User: How can a nanobody grip a helical surface where a few leucines and tyrosines lie among long, flexible polar side chains? That is the problem at this site on an acyl carrier protein from Paenibacillus.

Target: MSEQLKSQLHTLVGEIIEVDDFASDAHLSEELSIDSMMLIEIVARIEQRYQVKVAEELLPQMTSVDAIYSVVSGLLSGESEAAAGASE

Starting nanobody: DVQLVESGGGLVQAGGSLGLSCAASGTIESGSLVGWYRQAPGKQREMVATSFDDDLLNYADSAKGRFTISRDNAKNTVYLQMNSLKPEDTAVYYCNYLPPIDLYSVEQYWGQGTQVTVSS

Predicted complex (target, then binder):
């Protein structure tokens, strides 16, 4: 568990959706009303900041900050096949 | 601004070992991503190894089991230990540092590179 990564992702998501105080397990589309354009922006910021490629197949899983953390931590630790192609 | 200086490259025979170092001119901060990349002539730069803090380590398939990334935060230095070297590891190796997320900027730092040549 990387507390720094989770905190960074919570802040990043909160800035894009313009909400300060929300649970890390809150469902982004159902509870916080984000749309697909906001999710695309979140993914783009993640790819830029962490030098990873988020495969399109991973997007349906990215439903909360907790879920985003699981995806991104897997990419950063080589637990996902997408991480092997993340280098520039 | 952070400057990165790689060292430890050179000529080594296949099967040998080589340790690379990357000295940073400033603090390697908590929550940062560091990495080693390489570029052989006529090829695109590729990831070799990355480290988010000390917790999340990622290696290219070509490096797994042979290379180890590490860092010494007290010395602001990143390392790449390379064992069982092969001629296909011949490349210029670059150190990369991405500081923690900043609300107003995305900064990325690269060293000038160090040549590793593995002879058969």
């Amino acid at each position: 568990m990387s507390e720094q990564l989770k905190s960074q992702l919570h802040t990043l998501v909160g800035e894009i959706i313009e909400v300060d105080d929300f649970a890390s397990d809150a469902h982004l589309s159902e509870e916080l009303s984000i749309d697909s354009m906001m999710l695309i922006e979140i993914v783009a910021r993640i790819e830029q900041r962490y030098q990873v490629k988020v495969a399109e197949e991973l997007l349906p899983q990215m439903t909360s900050v907790d879920a985003i953390y699981s995806v991104v931590s897997g990419l950063l630790s080589g637990e996902s096949e997408a991480a092997a192609g993340a280098s520039e | 601004d952070v400057q990165l200086v790689e060292s430890g490259g050179g000529l080594v025979q296949a099967g040998g070992s080589l340790g690379l170092s990357c000295a940073a001119s400033g603090t390697i901060e908590s929550g940062s991503l560091v990495g080693w990349y390489r570029q052989a002539p006529g090829k695109q730069r590729e990831m070799v190894a990355t480290s988010f803090d000390d917790d999340l380590l990622n290696y290219a398939d070509s490096a797994k089991g042979r290379f180890t990334i590490s860092r010494d935060n007290a010395k602001n230095t990143v390392y790449l230990q390379m064992n069982s070297l092969k001629p296909e590891d011949t490349a210029v190796y670059y150190c990369n540092y991405l500081p923690p997320i900043d609300l107003y900027s995305v900064e990325q730092y690269w060293g000038q590179g160090t040549q590793v040549t593995v002879s058969s």

Advisor: It has to bury nonpolar surface while leaving polar groups a partner or access to water. Initially, the binder's CDR1 meets target Q4, Q8, Y50 and Q51, CDR2 reaches L5, Y50 and L76, and CDR3 runs past E15, Q48 and R49. Numbering is sequential along each chain, not an antibody scheme. Every structure and outcome here is computed, and none is measured.

User: Each variant is built on the best design so far, the reference, and compared with it. Substitutions are always in the binder. What does L98->Y do in CDR3, where leucine rests against target Q51?

Advisor: Predicted affinity falls. The tyrosine hydrogen-bonds to target Q51 and reaches R49, but a backbone hydrogen bond to R49 shifts from binder D102 to P99. The ring may disturb the loop more than its contacts repay.

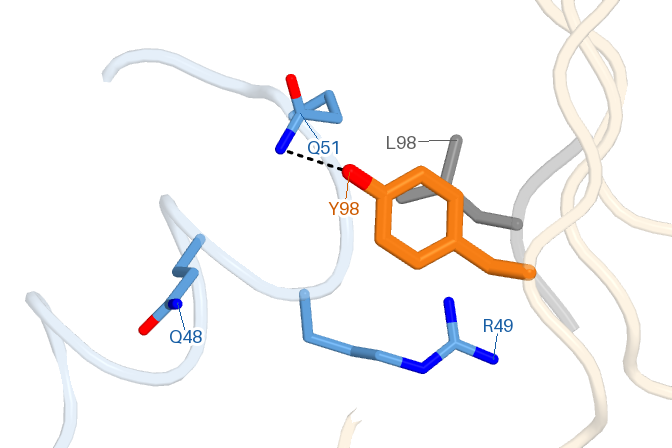
L98->Y beside target Q48, R49 and Q51, with the old side chain gray, the new one orange and target residues blue. These views use one predicted model apiece and draw its polar contacts as dashes; a bond that most other predictions lack is treated as absent in the text.

User: And F52->T/L103->K? In CDR2, F52 lies against target Q4, L5, Q8, Y50 and L76, while L103 in CDR3 touches E15.

Advisor: This variant underperforms badly in silico, with no reliable binding geometry. Losing a well-surrounded aromatic ring is a plausible cause, but the lysine could also contribute.

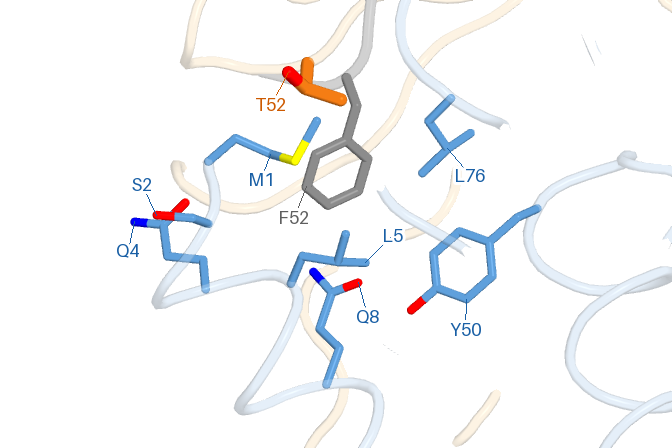
F52->T with target M1, S2, Q4, L5, Q8, Y50 and L76.

User: What about P100->L? That CDR3 proline only grazes target Q8.

Advisor: Predicted affinity rises, making this the reference. Leucine lies against target R49 and Y50 and makes a backbone hydrogen bond to R49. Binder Y104 gains contact with target E15, while binder I101 loses Q8 and R49. Leucine probably helps by covering the tyrosine ring and arginine's nonpolar stem, and by freeing the backbone.

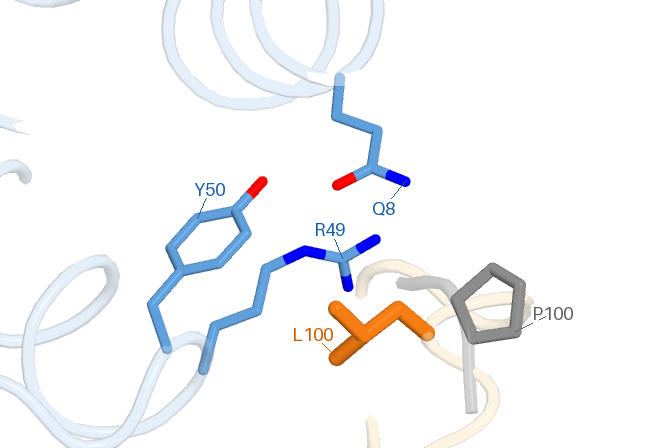
P100->L with target Q8, R49 and Y50.

User: Then S30->K/L56->F? S30 in CDR1 hydrogen-bonds to target Q4, and L56 in CDR2 touches S73, L76 and S77.

Advisor: The pair is predicted to bind more tightly, and both substitutions carry forward. Lysine merely brushes target Q4, while phenylalanine spans S2, L5, S73 and L76. A ring bridging those leucines could bury more nonpolar surface, though the substitutions' effects are not separated.

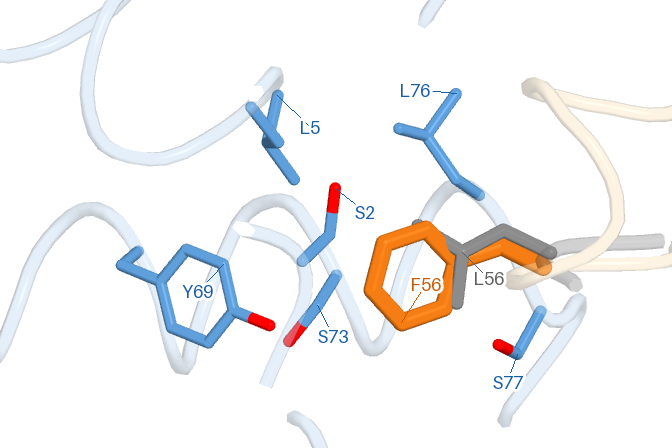
L56->F with target S2, L5, Y69, S73, L76 and S77.

User: How does L33->R/L98->F fare? L33 in CDR1 contacts target Y50, and L98 contacts Q51.

Advisor: It underperforms in silico. Arginine hydrogen-bonds to the target's Y50 backbone and phenylalanine keeps Q51, but binder F52 loses Y50 and binder V106 loses R49. Either larger side chain might unsettle the neighboring packing.

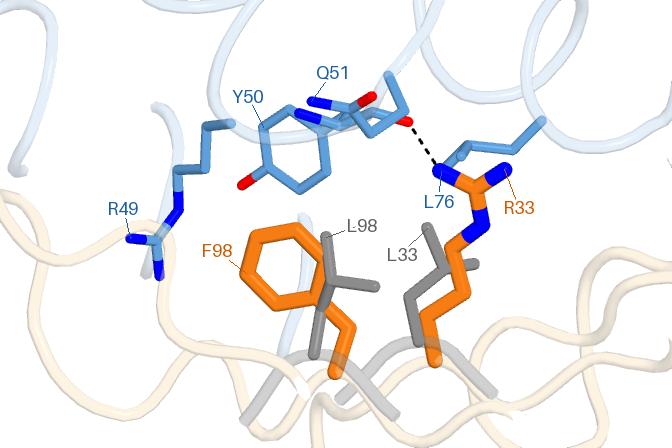
L33->R/L98->F with target R49, Y50, Q51 and L76.

User: Consider G31->M/N58->V. G31 in CDR1 makes a backbone hydrogen bond to target Q8, and N58 in CDR2 touches S77.

Advisor: Predicted affinity drops sharply, and the complex has no dependable arrangement. Methionine may not fit where glycine approaches the helix, although this pair cannot clear the valine.

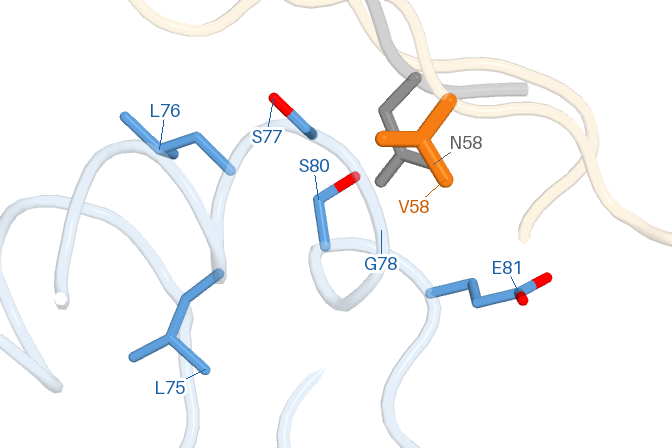
N58->V with target L75, L76, S77, G78, S80 and E81.

User: What of Y104->R? This CDR3 tyrosine rests against target E15 and hydrogen-bonds to it.

Advisor: Predicted affinity is essentially unchanged, so the reference stays. Despite its opposite charge, arginine only skims target E15, and binder L103 loses target L12. The tyrosine's contacts appear dispensable.

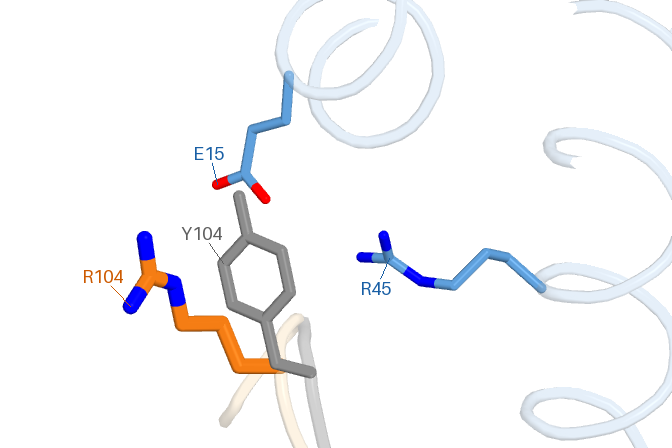
Y104->R with target E15 and R45.

User: And N58->Y/L100->V? N58 touches target S77, while L100 covers R49 and Y50 and has its backbone bond to R49.

Advisor: The variant is predicted to bind more weakly. Tyrosine meets target G78 instead. Valine hardly reaches Q8 and R49, giving up Y50 and the hydrogen bond. It may be too short, though the tyrosine could share responsibility.

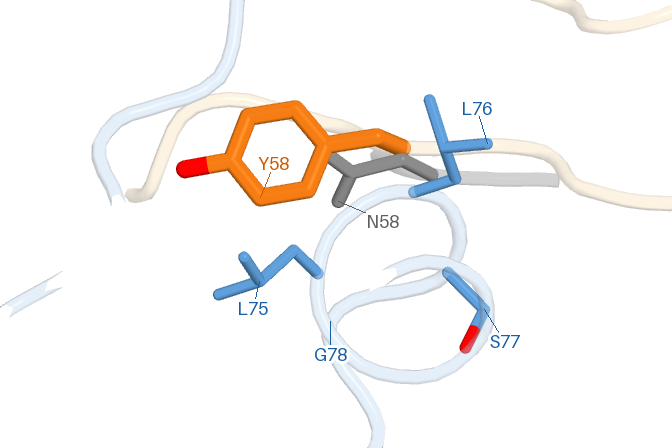
N58->Y with target L75, L76, S77 and G78.

User: What happens with K30->T/L103->I/Y104->R? K30 brushes target Q4, L103 now touches T11, L12 and E15, and Y104 hydrogen-bonds to E15.

Advisor: This combination outperforms in silico and becomes the reference. Threonine remains marginal at target Q4. Isoleucine keeps leucine's contacts, adds Q8 and R49, and makes a backbone hydrogen bond to R45, while arginine now forms a salt bridge with E15. Isoleucine's earlier branching may fit better between the helices, but no substitution can be credited individually.

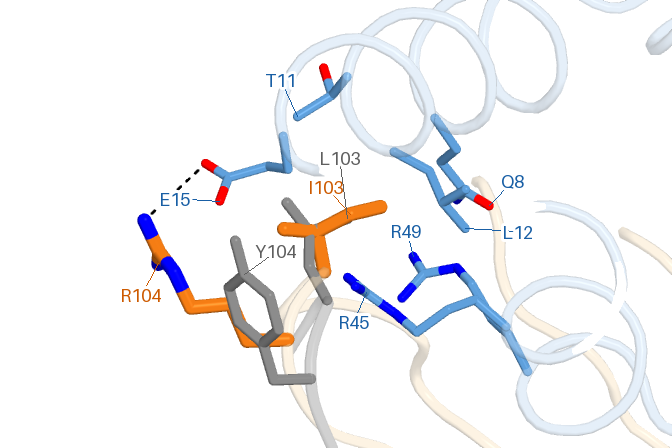
L103->I/Y104->R with target Q8, T11, L12, E15, R45 and R49.

User: How about L57->I/L100->V? L57 in CDR2 grazes target L76 and S77, and L100 still holds R49 and Y50.

Advisor: Predicted affinity is lower. Position 57 stays peripheral, and valine again falls short of target Y50. Backbone bonds from binder 100 and D102 to target R49, and from binder I103 to target R45, disappear. This suggests that leucine supports the surrounding loop, although valine is not tested alone.

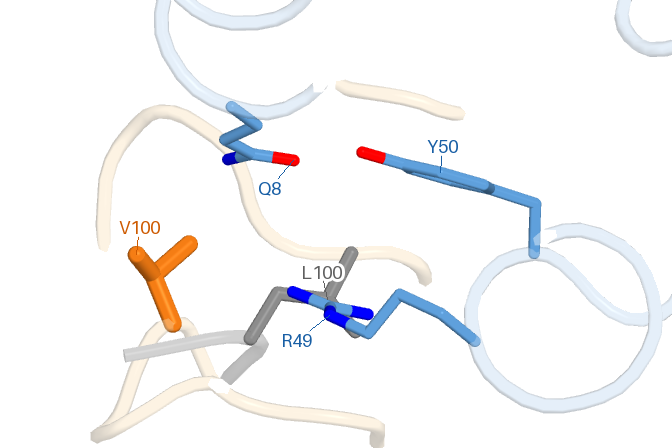
L100->V with target Q8, R49 and Y50.

User: What does R104->S do, given arginine's salt bridge with target E15?

Advisor: Predicted affinity holds about level, and R104 stays. Serine makes no lasting target contact, so the bridge seems to add little. Exposed ion pairs often barely repay the cost of shedding water.

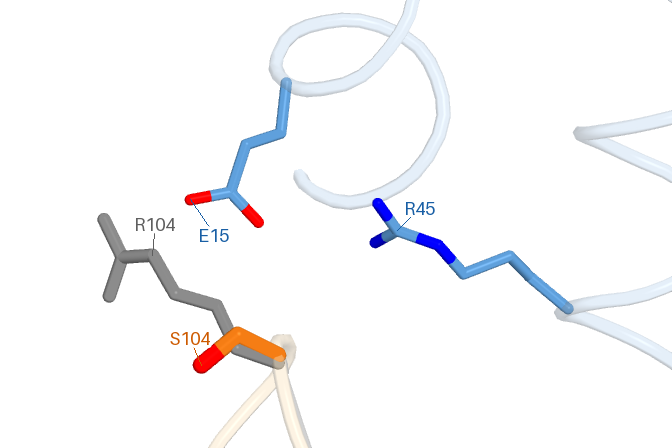
R104->S with target E15 and R45.

User: And L100->R/I103->P? L100 covers target R49 and Y50, while I103 contacts Q8, T11, L12, E15, R45 and R49.

Advisor: The pair underperforms in silico. Arginine keeps the backbone bond to target R49 but loses the packing. Proline retains T11, E15 and the R45 bond, yet loses Q8, L12 and R49. Reduced nonpolar burial is a likely cost, as is placing a positive charge near target R49.

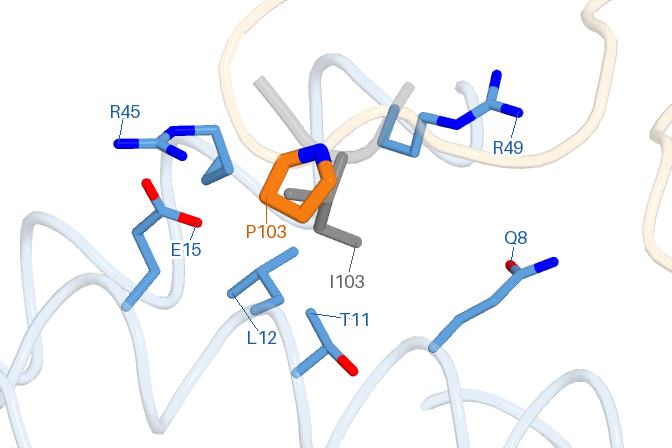
I103->P with target Q8, T11, L12, E15, R45 and R49.

User: Take F52->L/L100->V/R104->S. F52 touches target L5, Q8, Y50 and L76, L100 holds R49 and Y50, and R104 pairs with E15.

Advisor: Predicted binding is far weaker. Leucine keeps only target L5 and Y50, valine makes glancing contacts, and serine has no steady partner. Since R104->S is neutral alone, the loss probably comes from shrinking 52, 100 or both.

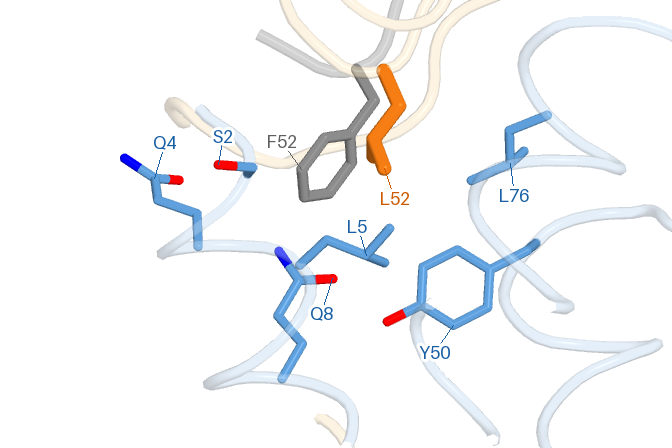
F52->L with target S2, Q4, L5, Q8, Y50 and L76.

User: What about F56->M/I103->T? F56 spans target S2, L5, S73 and L76, and I103 sits between the helices bearing L12 and R49.

Advisor: Predicted affinity declines. Methionine keeps all but target S2. Threonine touches T11 and R49 and hydrogen-bonds to E15, but loses Q8, L12 and the R45 backbone bond. The new polar contact apparently cannot offset reduced packing across both positions.

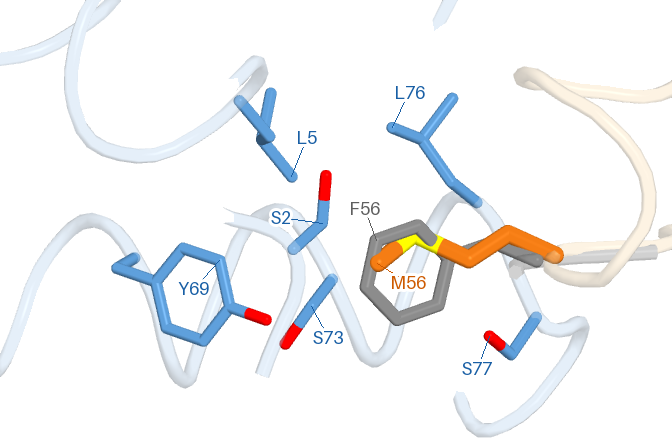
F56->M with target S2, L5, Y69, S73, L76 and S77.

User: And N58->Y/R104->Y/Q108->Y? N58 touches target S77 and G78, R104 pairs with E15, and Q108 in CDR3 grazes Q51.

Advisor: This variant is predicted to bind more weakly. Y58 keeps the same neighbors, Y104 hydrogen-bonds to target E15, and Y108 finds no stable partner. Binder L33 loses target Q51, and binder I103 loses Q8 and its R45 bond. The rings may shift better-placed residues, but which ring is responsible is unclear.

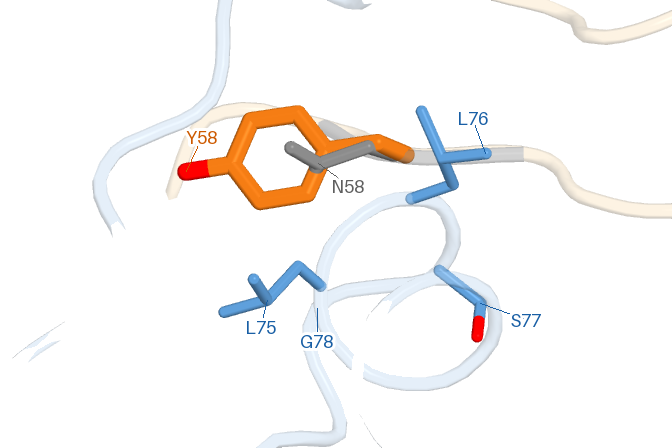
N58->Y with target L75, L76, S77 and G78.

User: How does G31->S/L33->N/L98->V do? G31 bonds through its backbone to target Q8, L33 touches Y50 and Q51, and L98 touches Q51.

Advisor: It underperforms severely in silico, leaving no trustworthy complex to inspect. Replacing glycine and trimming the leucines around target Q51 could each be costly.

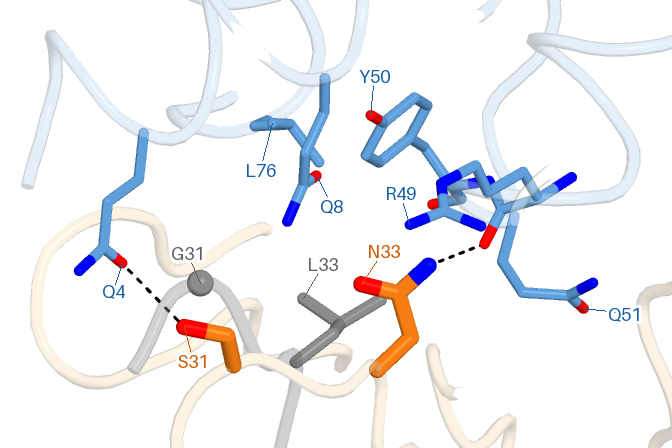
G31->S/L33->N with target Q4, Q8, R49, Y50, Q51 and L76.

User: What about G31->Q alone, at that backbone contact with target Q8?

Advisor: Predicted affinity falls steeply. Glutamine keeps the backbone bond, adds another hydrogen bond to target Q8 and touches Q4, so the contacts do not explain the loss. CDR1 may need a conformation that only glycine adopts easily, which would fit the methionine and serine variants too.

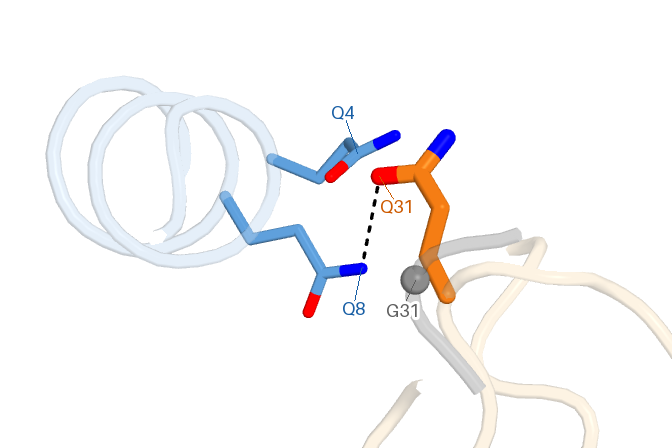
G31->Q with target Q4 and Q8.

User: And F56->G, where the ring lies across target S2, L5, S73 and L76?

Advisor: Predicted affinity is much lower. Glycine makes only faint contact with target M1, L76 and S77. This single substitution shows that the side chain matters in the model, probably by covering target L5 and L76.

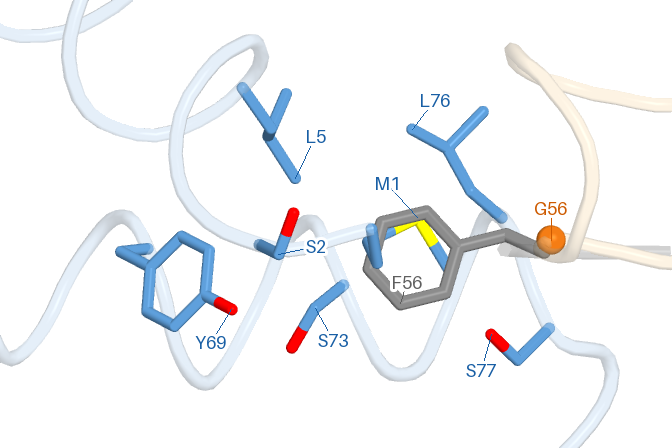
F56->G with target M1, S2, L5, Y69, S73, L76 and S77.

User: Which design is best overall?

Advisor: The reference carrying S30->T/L56->F/P100->L/L103->I/Y104->R relative to the start. It is predicted to bind far more tightly than the starting nanobody, with a confidently modelled interface.

Final nanobody: DVQLVESGGGLVQAGGSLGLSCAASGTIETGSLVGWYRQAPGKQREMVATSFDDDFLNYADSAKGRFTISRDNAKNTVYLQMNSLKPEDTAVYYCNYLPLIDIRSVEQYWGQGTQVTVSS

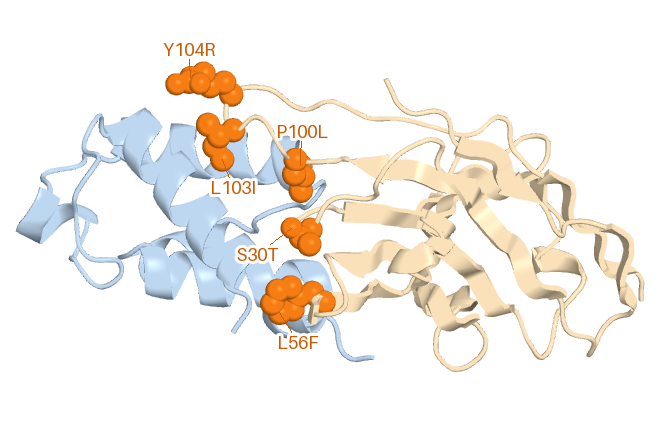
The whole final complex, with the target pale blue, the binder pale orange and side chains that differ from the start as orange spheres.

User: So what does this target want from a binder?

Advisor: The predictions favor closely fitted nonpolar side chains, supported by backbone hydrogen bonds to target Q8, R45 and R49. In the binder, that means phenylalanines at 52 and 56 over target L5 and L76, leucine at 100 against R49 and Y50, and isoleucine at 103 beside L12. They also favor glycine at 31 and leucines at 33 and 98 near target Q51. The evidence is clearest at binder 31, 56 and 100, and at 98, because single substitutions test them; 33, 52 and 103 change only in combinations.

Binder 104 is permissive, so pairing it with target E15 offers little. The predictions argue against a side chain at 31, a ring at 98, smaller residues at 52, 56 or 100, and trading nonpolar packing for extra hydrogen bonds.